Client: The target is a DUF4258 domain-containing protein from the Parcubacteria group.

Target sequence: MTIVFTKHARAKFAVLRRHGIRVTEEMVIRAVERPEAVDHARAPLRIAQTTLDAAHVLRVIYRTAGRRRIIITFYPGRITQYGNRTTA

Starting nanobody, numbered sequentially: QVQLQESGGGLVQAGGSLRLSCAASGSIGSIPLSGWYRQAPGKQREFVAISDGGENYYAGSVKGRFTISRDNAKNTVYLQMNSLEPEDTAVYYCNVIVGYDEYWGQGTQVTVSA

Predicted starting complex, target first:
Amino acid sequence: MTIVFTKHARAKFAVLRRHGIRVTEEMVIRAVERPEAVDHARAPLRIAQTTLDAAHVLRVIYRTAGRRRIIITFYPGRITQYGNRTTA
Amino acid sequence: QVQLQESGGGLVQAGGSLRLSCAASGSIGSIPLSGWYRQAPGKQREFVAISDGGENYYAGSVKGRFTISRDNAKNTVYLQMNSLEPEDTAVYYCNVIVGYDEYWGQGTQVTVSA
């Protein structure tokens, strides 16, 4: 599996940091490789989700293209809104 | 609390155009992440377009025909839909993420007749 960032997705790290939200490339990659949950309700896009901190999750919007997963964007969210569900 | 109000849906003949609007209530400044999704009867909700302030991203089925845009002064997200086809018939939902919170509209019906 190869994870590819769009130009926009790479720019998003600095945008979030300016708002006090620290998300690293490693965190995004880990979320897509080993998600705690995957939201499929927006086909064909998938949203990988992992815990960001005690009250928040990281949500990563991506699409698949063969063996590649292309990161479109990502954003933080509240655990109370999305929960944490296993989709095994 | 932000509420989204969609408008601009309706009945249109194939080949026609519609412009959907999604106005956010309340004072939220700029809209950093927004999108449009649609659901036809008996089908799963599907992605149409996402805007994240720098790039817009489209489903393959609408690329070249639909354009997402926004007006930050009016707190409004738009979907310009051109060259409409009967397969575009669905309820269209707008979606906005502000800070840590995701908001959805109630949907607006678009019906494209042959």

Consultant: Every structure and binding effect here is a model's prediction, with no measurement behind it.

Client: Could Y100T give the binder a tighter hold on the target?

Consultant: No, a far looser hold is predicted. The binder's Y100, in CDR3, lies against the target's I21, H56, P76, G77 and R78. The mutant has no reliable docking pose, which suggests that the starting design depends on that broad ring.

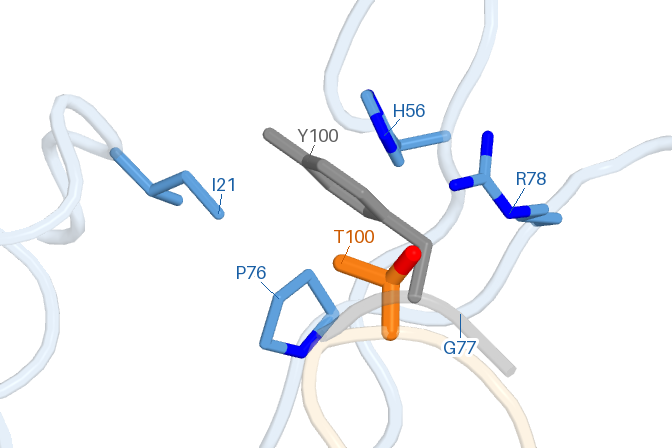
Y100T beside target I21, H56, P76, G77 and R78, with the old side chain gray, the new one orange and the target's residues blue. These views use one predicted model apiece and draw its polar contacts as dashes; the description keeps to bonds found in a majority of the models.

Client: I'm thinking about Y57D. Is it worth it?

Consultant: Probably not; binding is predicted to fall. In CDR2, Y57 hydrogen-bonds to target R63 and rests against R63 and I72. Aspartate forms a salt bridge with R63 and still touches I72, but the charge pair apparently doesn't repay the loss of the ring.

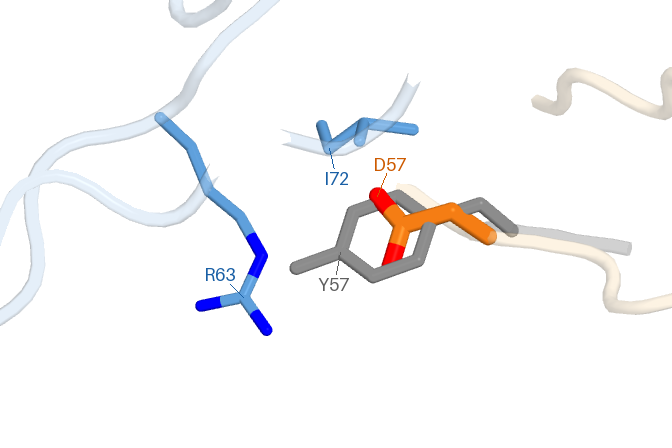
Y57D with target R63 and I72.

Client: Is it true that S30Y would leave binding unaffected?

Consultant: No, predicted binding rises, and this mutant becomes the reference. S30, in CDR1, has no lasting contact, whereas tyrosine reaches the target's V15, L16, H19 and I21, a largely nonpolar patch suited to a ring. The binder's P32 also gains a backbone hydrogen bond to target K12 and contact with Y75, while L33 reaches target I61. Binder D52 gives up its backbone bond to target H8.

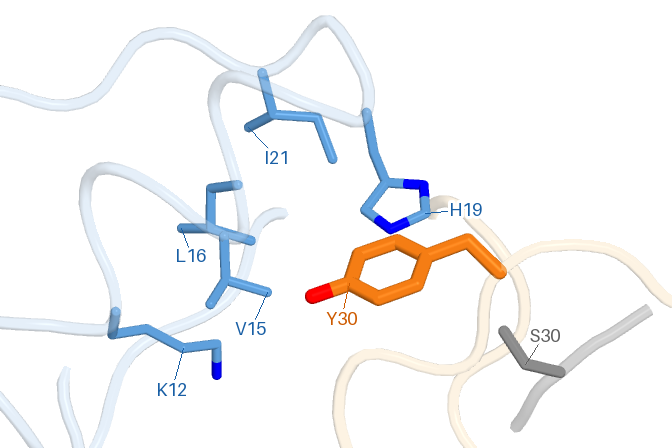
S30Y near target K12, V15, L16, H19 and I21, with the old binder laid onto the new pose.

Client: How would Y30W+L33F+Y57E change the binder's engagement?

Consultant: It weakens predicted engagement sharply. W30 keeps target L16, H19 and I21 but loses V15. F33 adds target T73 to leucine's I61 and Y75, and E57 forms a salt bridge with target R63. Meanwhile, binder P32 leaves Y75. The bulkier rings may disturb CDR1, but no single swap can be blamed.

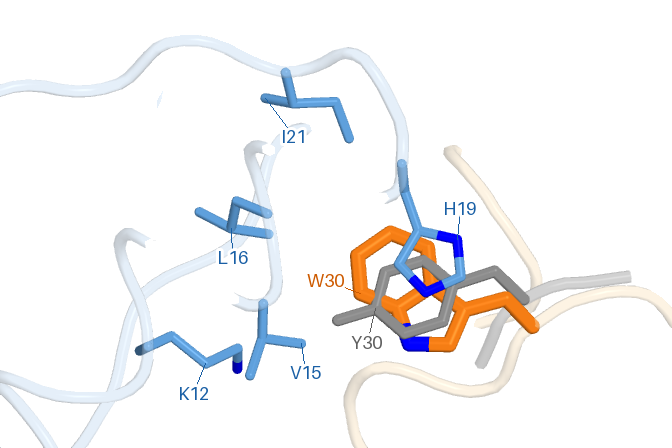
Y30W with target K12, V15, L16, H19 and I21.

Client: With L33I+Y57E+Y100F, is binding tightened or loosened?

Consultant: Loosened, by the look of the prediction. I33 keeps target Y75 but loses I61. E57 touches target I72, as tyrosine does, and forms no salt bridge this time. F100 preserves most of tyrosine's contacts, missing only target G77. These small losses may add up.

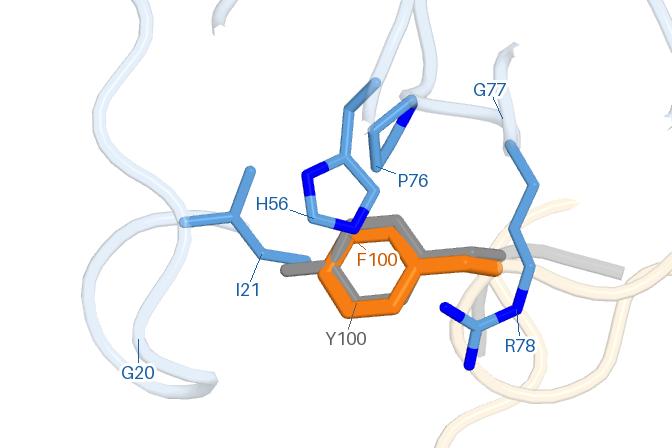
Y100F with target G20, I21, H56, P76, G77 and R78.

Client: Is the Y57A+G99D mutant worse at binding than the reference?

Consultant: No, their predicted binding is comparable, and the reference stays. Alanine only grazes target L45 and I72, where Y57 rests against I72. CDR3 position 99 just brushes target P76 with either residue. The ring at 57 seems dispensable in this setting, unless the swaps offset each other.

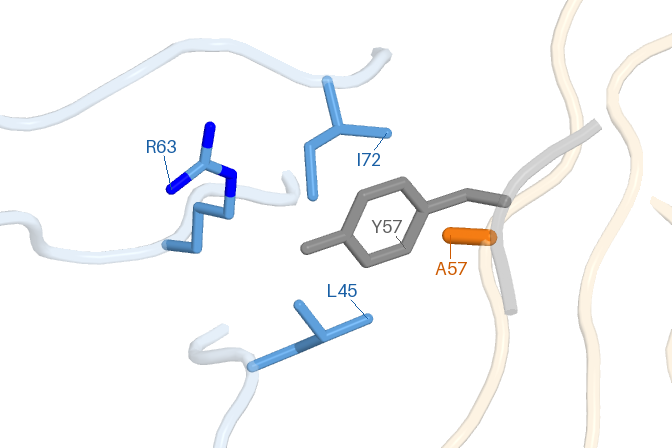
Y57A with target L45, R63 and I72.

Client: Could Y30D+E102D give a tighter hold?

Consultant: No, a much looser one is expected. In CDR3, D102 preserves glutamate's salt bridge to target R42 and hydrogen bonds to Q81 and Y82. D30, however, abandons the target's patch around L16, and binder P32 and D52 lose their bond and salt bridge to target K12. That points to position 30, where a short, charged side chain is a poor match for nonpolar surface, though the swaps aren't separated.

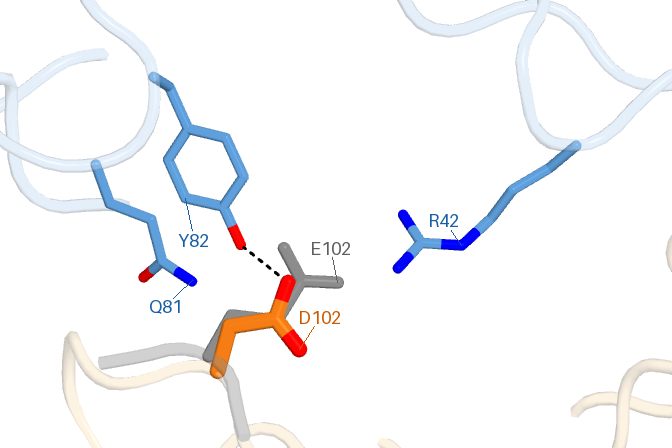
E102D with target R42, Q81 and Y82.

Client: What about Y100T now that the binder carries Y30? Is it worth it?

Consultant: Probably not; predicted binding falls, though this time the mutant docks. Threonine keeps target H56, P76 and G77 and the backbone bond to R78, and adds another hydrogen bond to R78. It loses target I21, and binder N95 loses its bond to target R42. Y30 may supply enough anchoring to soften the loss of the ring.

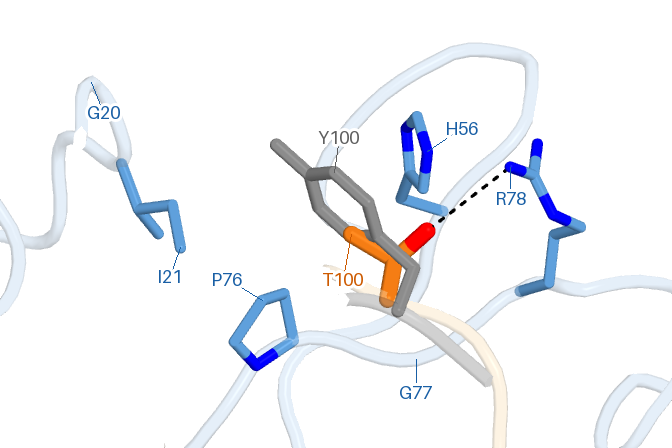
Y100T with target G20, I21, H56, P76, G77 and R78.

Client: Is it true that Y30A+E55W would leave binding unaffected?

Consultant: No, computed binding drops steeply. Alanine merely skims target H19, leaving the rest of tyrosine's patch. In CDR2, W55 keeps glutamate's contact with target H8 and adds I72, but binder L33 and I50 both lose target I61. Stripping the ring from position 30 is a plausible cause, although tryptophan may contribute.

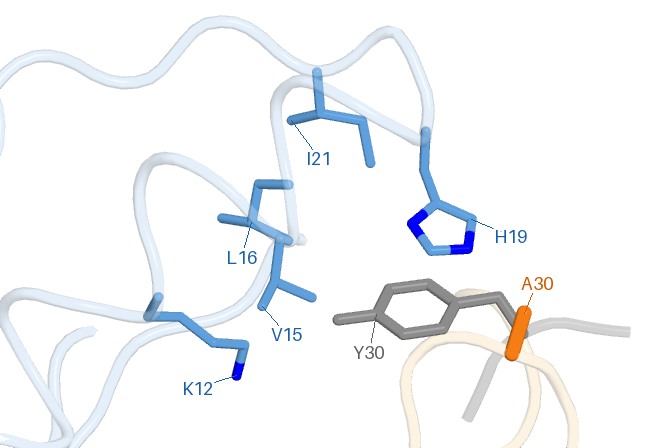
Y30A with target K12, V15, L16, H19 and I21.

Client: How would L33I alone change engagement?

Consultant: It weakens engagement in the model. Leucine spans I61 and Y75 on the target's strands, while isoleucine touches only Y75. They are the same size, so branching closer to the backbone probably costs the reach to I61.

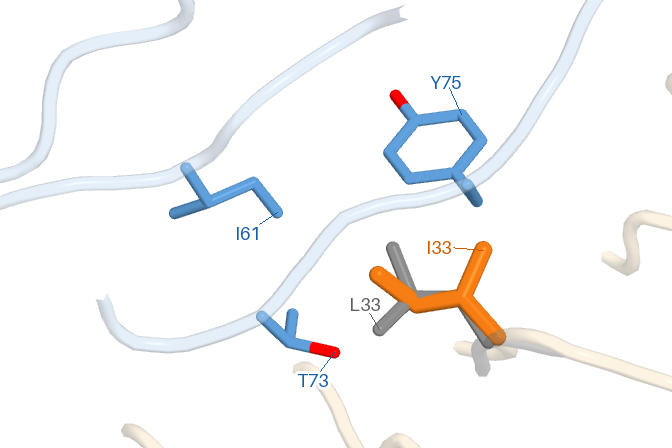
L33I with target I61, T73 and Y75.

Client: With L33E+E55Q, is binding tightened or loosened?

Consultant: Greatly loosened, the prediction says. E33 trades target I61 and Y75 for hydrogen bonds to H8 and T73 and a salt bridge with K12. Q55 stays by target H8, bonding to it through the backbone, and adds K7. But binder Y30 loses target L16 and I21, and P32 loses Y75. The new polar links seem a poor exchange for nonpolar contact.

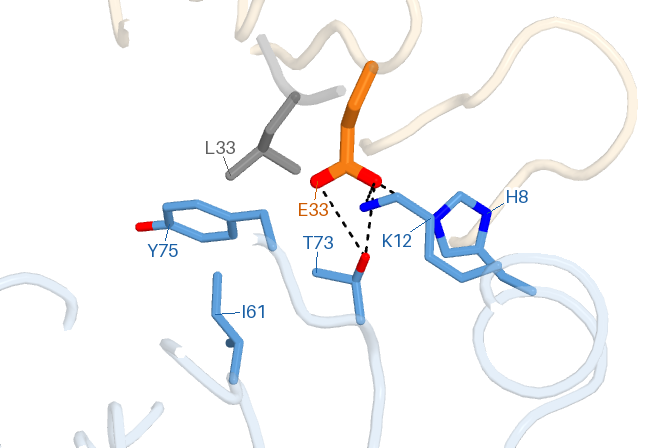
L33E with target H8, K12, I61, T73 and Y75.

Client: Is Y30I+L33S worse at binding than the reference?

Consultant: Yes, far worse by prediction. Neither new side chain settles against the target, so CDR1 gives up both the L16 patch and the I61 and Y75 surface. Binder P32 loses its contacts too. Isoleucine's nonpolar character doesn't secure position 30, at least alongside a small, polar residue at 33.

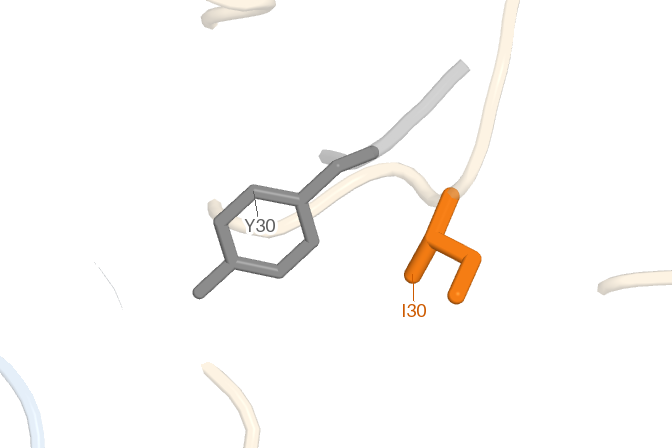
Y30I, with the old binder laid onto the new pose and no target residue close enough to be drawn.

Client: Could I31L+L33I+E55Y give a tighter hold?

Consultant: Yes, a tighter hold is predicted, and all three swaps enter the reference. I31 has no stable contact, but L31 meets target L16 and H19, while its neighbor Y30 withdraws from L16 and I21. I33 again loses target I61, and Y55 lies against target H8 as glutamate does. Since L33I alone is unfavorable, the gain probably comes from leucine's new contact, the ring at 55, or the combination.

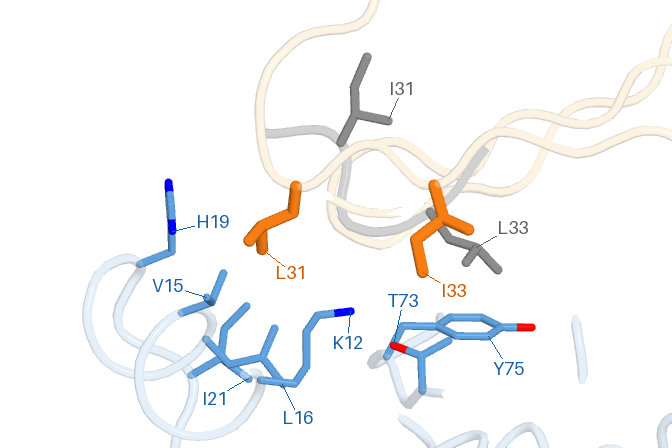
L33I and I31L with target K12, V15, L16, H19, I21, T73 and Y75.

Client: I'm considering Y30R+Y57P+I97R. Is it worth it?

Consultant: Probably not; a fall in binding is expected. R30 hardly reaches target H19, where tyrosine sits. Y57 contacts target R63 and I72 in this reference, but proline loses R63 and only brushes I72. In CDR3, R97 keeps isoleucine's contact with target Y75 and adds hydrogen bonds to Y82 and the P76 backbone. Those bonds apparently can't offset the two lost rings.

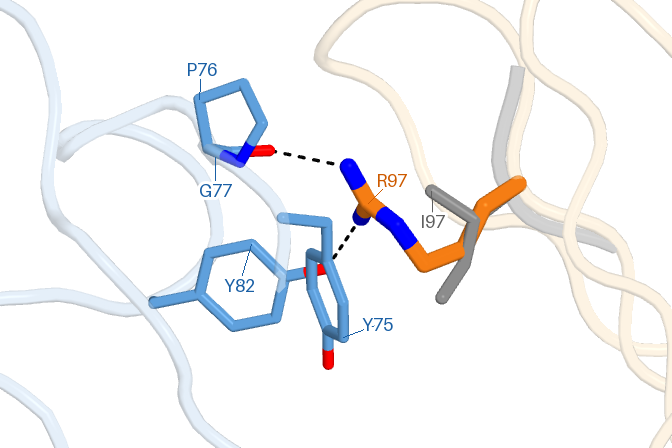
I97R with target Y75, P76, G77 and Y82.

Client: Is it true that Y57E+Y100T would leave binding unaffected?

Consultant: No, predicted binding rises, making this the new reference. E57 replaces tyrosine's hydrogen bond to target R63 with a salt bridge and stays against R63 and I72, which may suit its longer reach than aspartate's. T100 loses target I21 but gains G77 and hydrogen bonds to R78, one between backbones. Framework F47 also gains target P44.

Both swaps appear in earlier losing mutants, so context matters. The remodelled CDR1 may make the ring at 100 less necessary, but neither swap can take the credit alone.

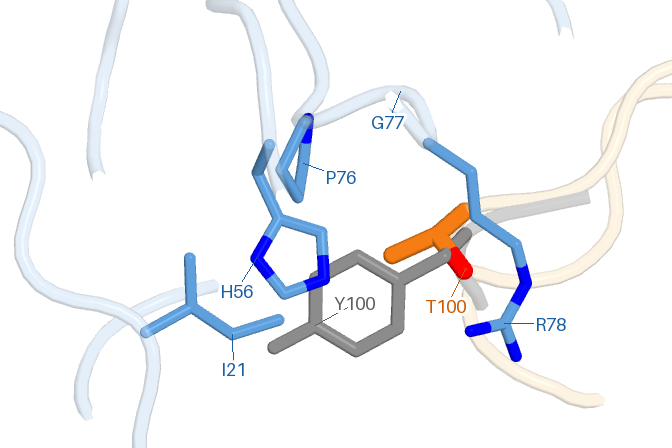
Y100T with target I21, H56, P76, G77 and R78.

Client: How would I33F+T100S+D101P change engagement?

Consultant: It weakens predicted engagement severely, leaving no trustworthy pose. In the reference, I33 touches target Y75, T100 bonds to target R78, and D101 forms a salt bridge with that arginine. Proline removes the charge and constrains the backbone, which could disrupt CDR3, but there are no dependable new contacts to confirm it.

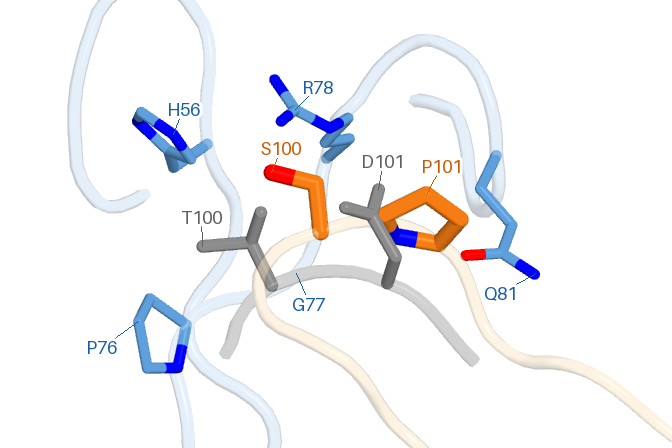
T100S and D101P near target H56, P76, G77, R78 and Q81, with the mutant laid onto the earlier design's pose.

Client: With Y55R+T100I, is binding tightened or loosened?

Consultant: Much loosened, according to the model. R55 keeps target H8 but loses I72, which Y55 now reaches, and brings positive charge near target K12. I100 touches target P76 and R78 but loses H56, G77 and the hydrogen bonds to R78. Isoleucine branches like threonine but lacks its hydroxyl, which may account for part of the drop.

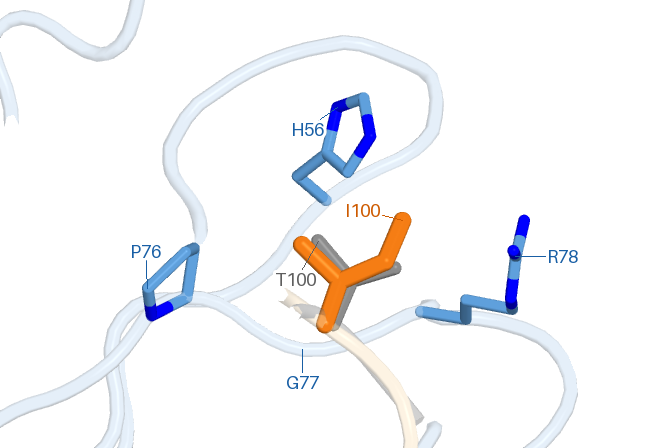
T100I with target H56, P76, G77 and R78.

Client: Is L31T+T100I+D101Y worse at binding than the reference?

Consultant: Yes, predicted to be far worse. T31 leaves target L16 and H19 and scarcely meets V15. I100 and Y101 both touch target R78, but the hydrogen bonds and salt bridge are gone. The mutant thus loses nonpolar contact in CDR1 and polar pairing in CDR3, and either could matter.

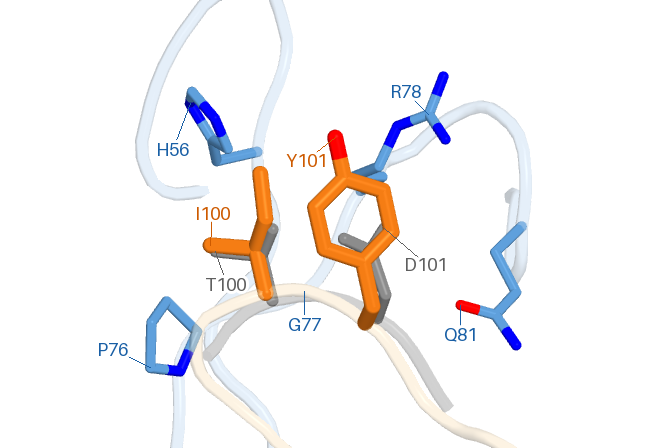
T100I and D101Y with target H56, P76, G77, R78 and Q81.

Client: Which design comes out best overall?

Consultant: The one carrying S30Y+I31L+L33I+E55Y+Y57E+Y100T. It is predicted to bind far better than the start, with a confidently modelled interface.

Its sequence: QVQLQESGGGLVQAGGSLRLSCAASGSIGYLPISGWYRQAPGKQREFVAISDGGYNEYAGSVKGRFTISRDNAKNTVYLQMNSLEPEDTAVYYCNVIVGTDEYWGQGTQVTVSA

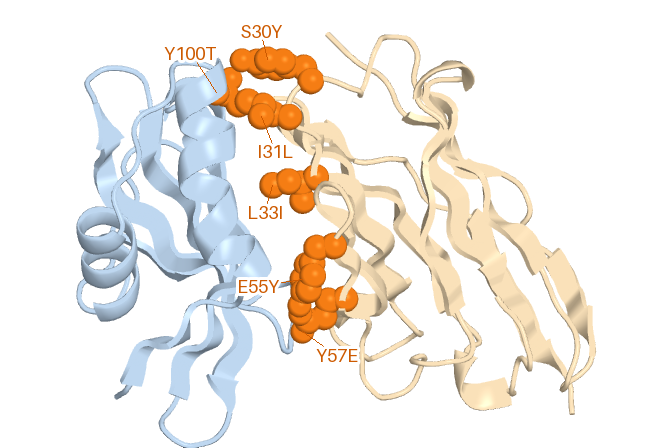
The whole final complex, with the target pale blue, the binder pale orange and the side chains that differ from the start as orange spheres.

Client: So what does this target want from a binder?

Consultant: The predictions favor nonpolar cover from CDR1: tyrosine at 30 and leucine at 31 against the target's L16 and H19 patch, and leucine or isoleucine at 33 against target Y75. In CDR2, they favor Y55 by target H8 and I72, with E57 opposite target R63, although both gains come in combinations. In CDR3, they favor T100 and D101 pairing with target R78. Threonine succeeds only alongside the other swaps, and tyrosine does better in the earlier settings.

The best design also retains binder D52 against target H8, K12 and T73, I50 against I61, I97 against Y75, and E102 against R42, Q81 and Y82. Framework Y37, F47 and W104 meet the target's loop from R42 to L45. These contacts persist, but their individual value isn't isolated.

The predictions disfavor mutants with small or charged residues at 30, polar ones at 31 or 33, or no polar pairing with target R78. A new salt bridge is no guarantee of a predicted gain, especially when it costs nonpolar contact.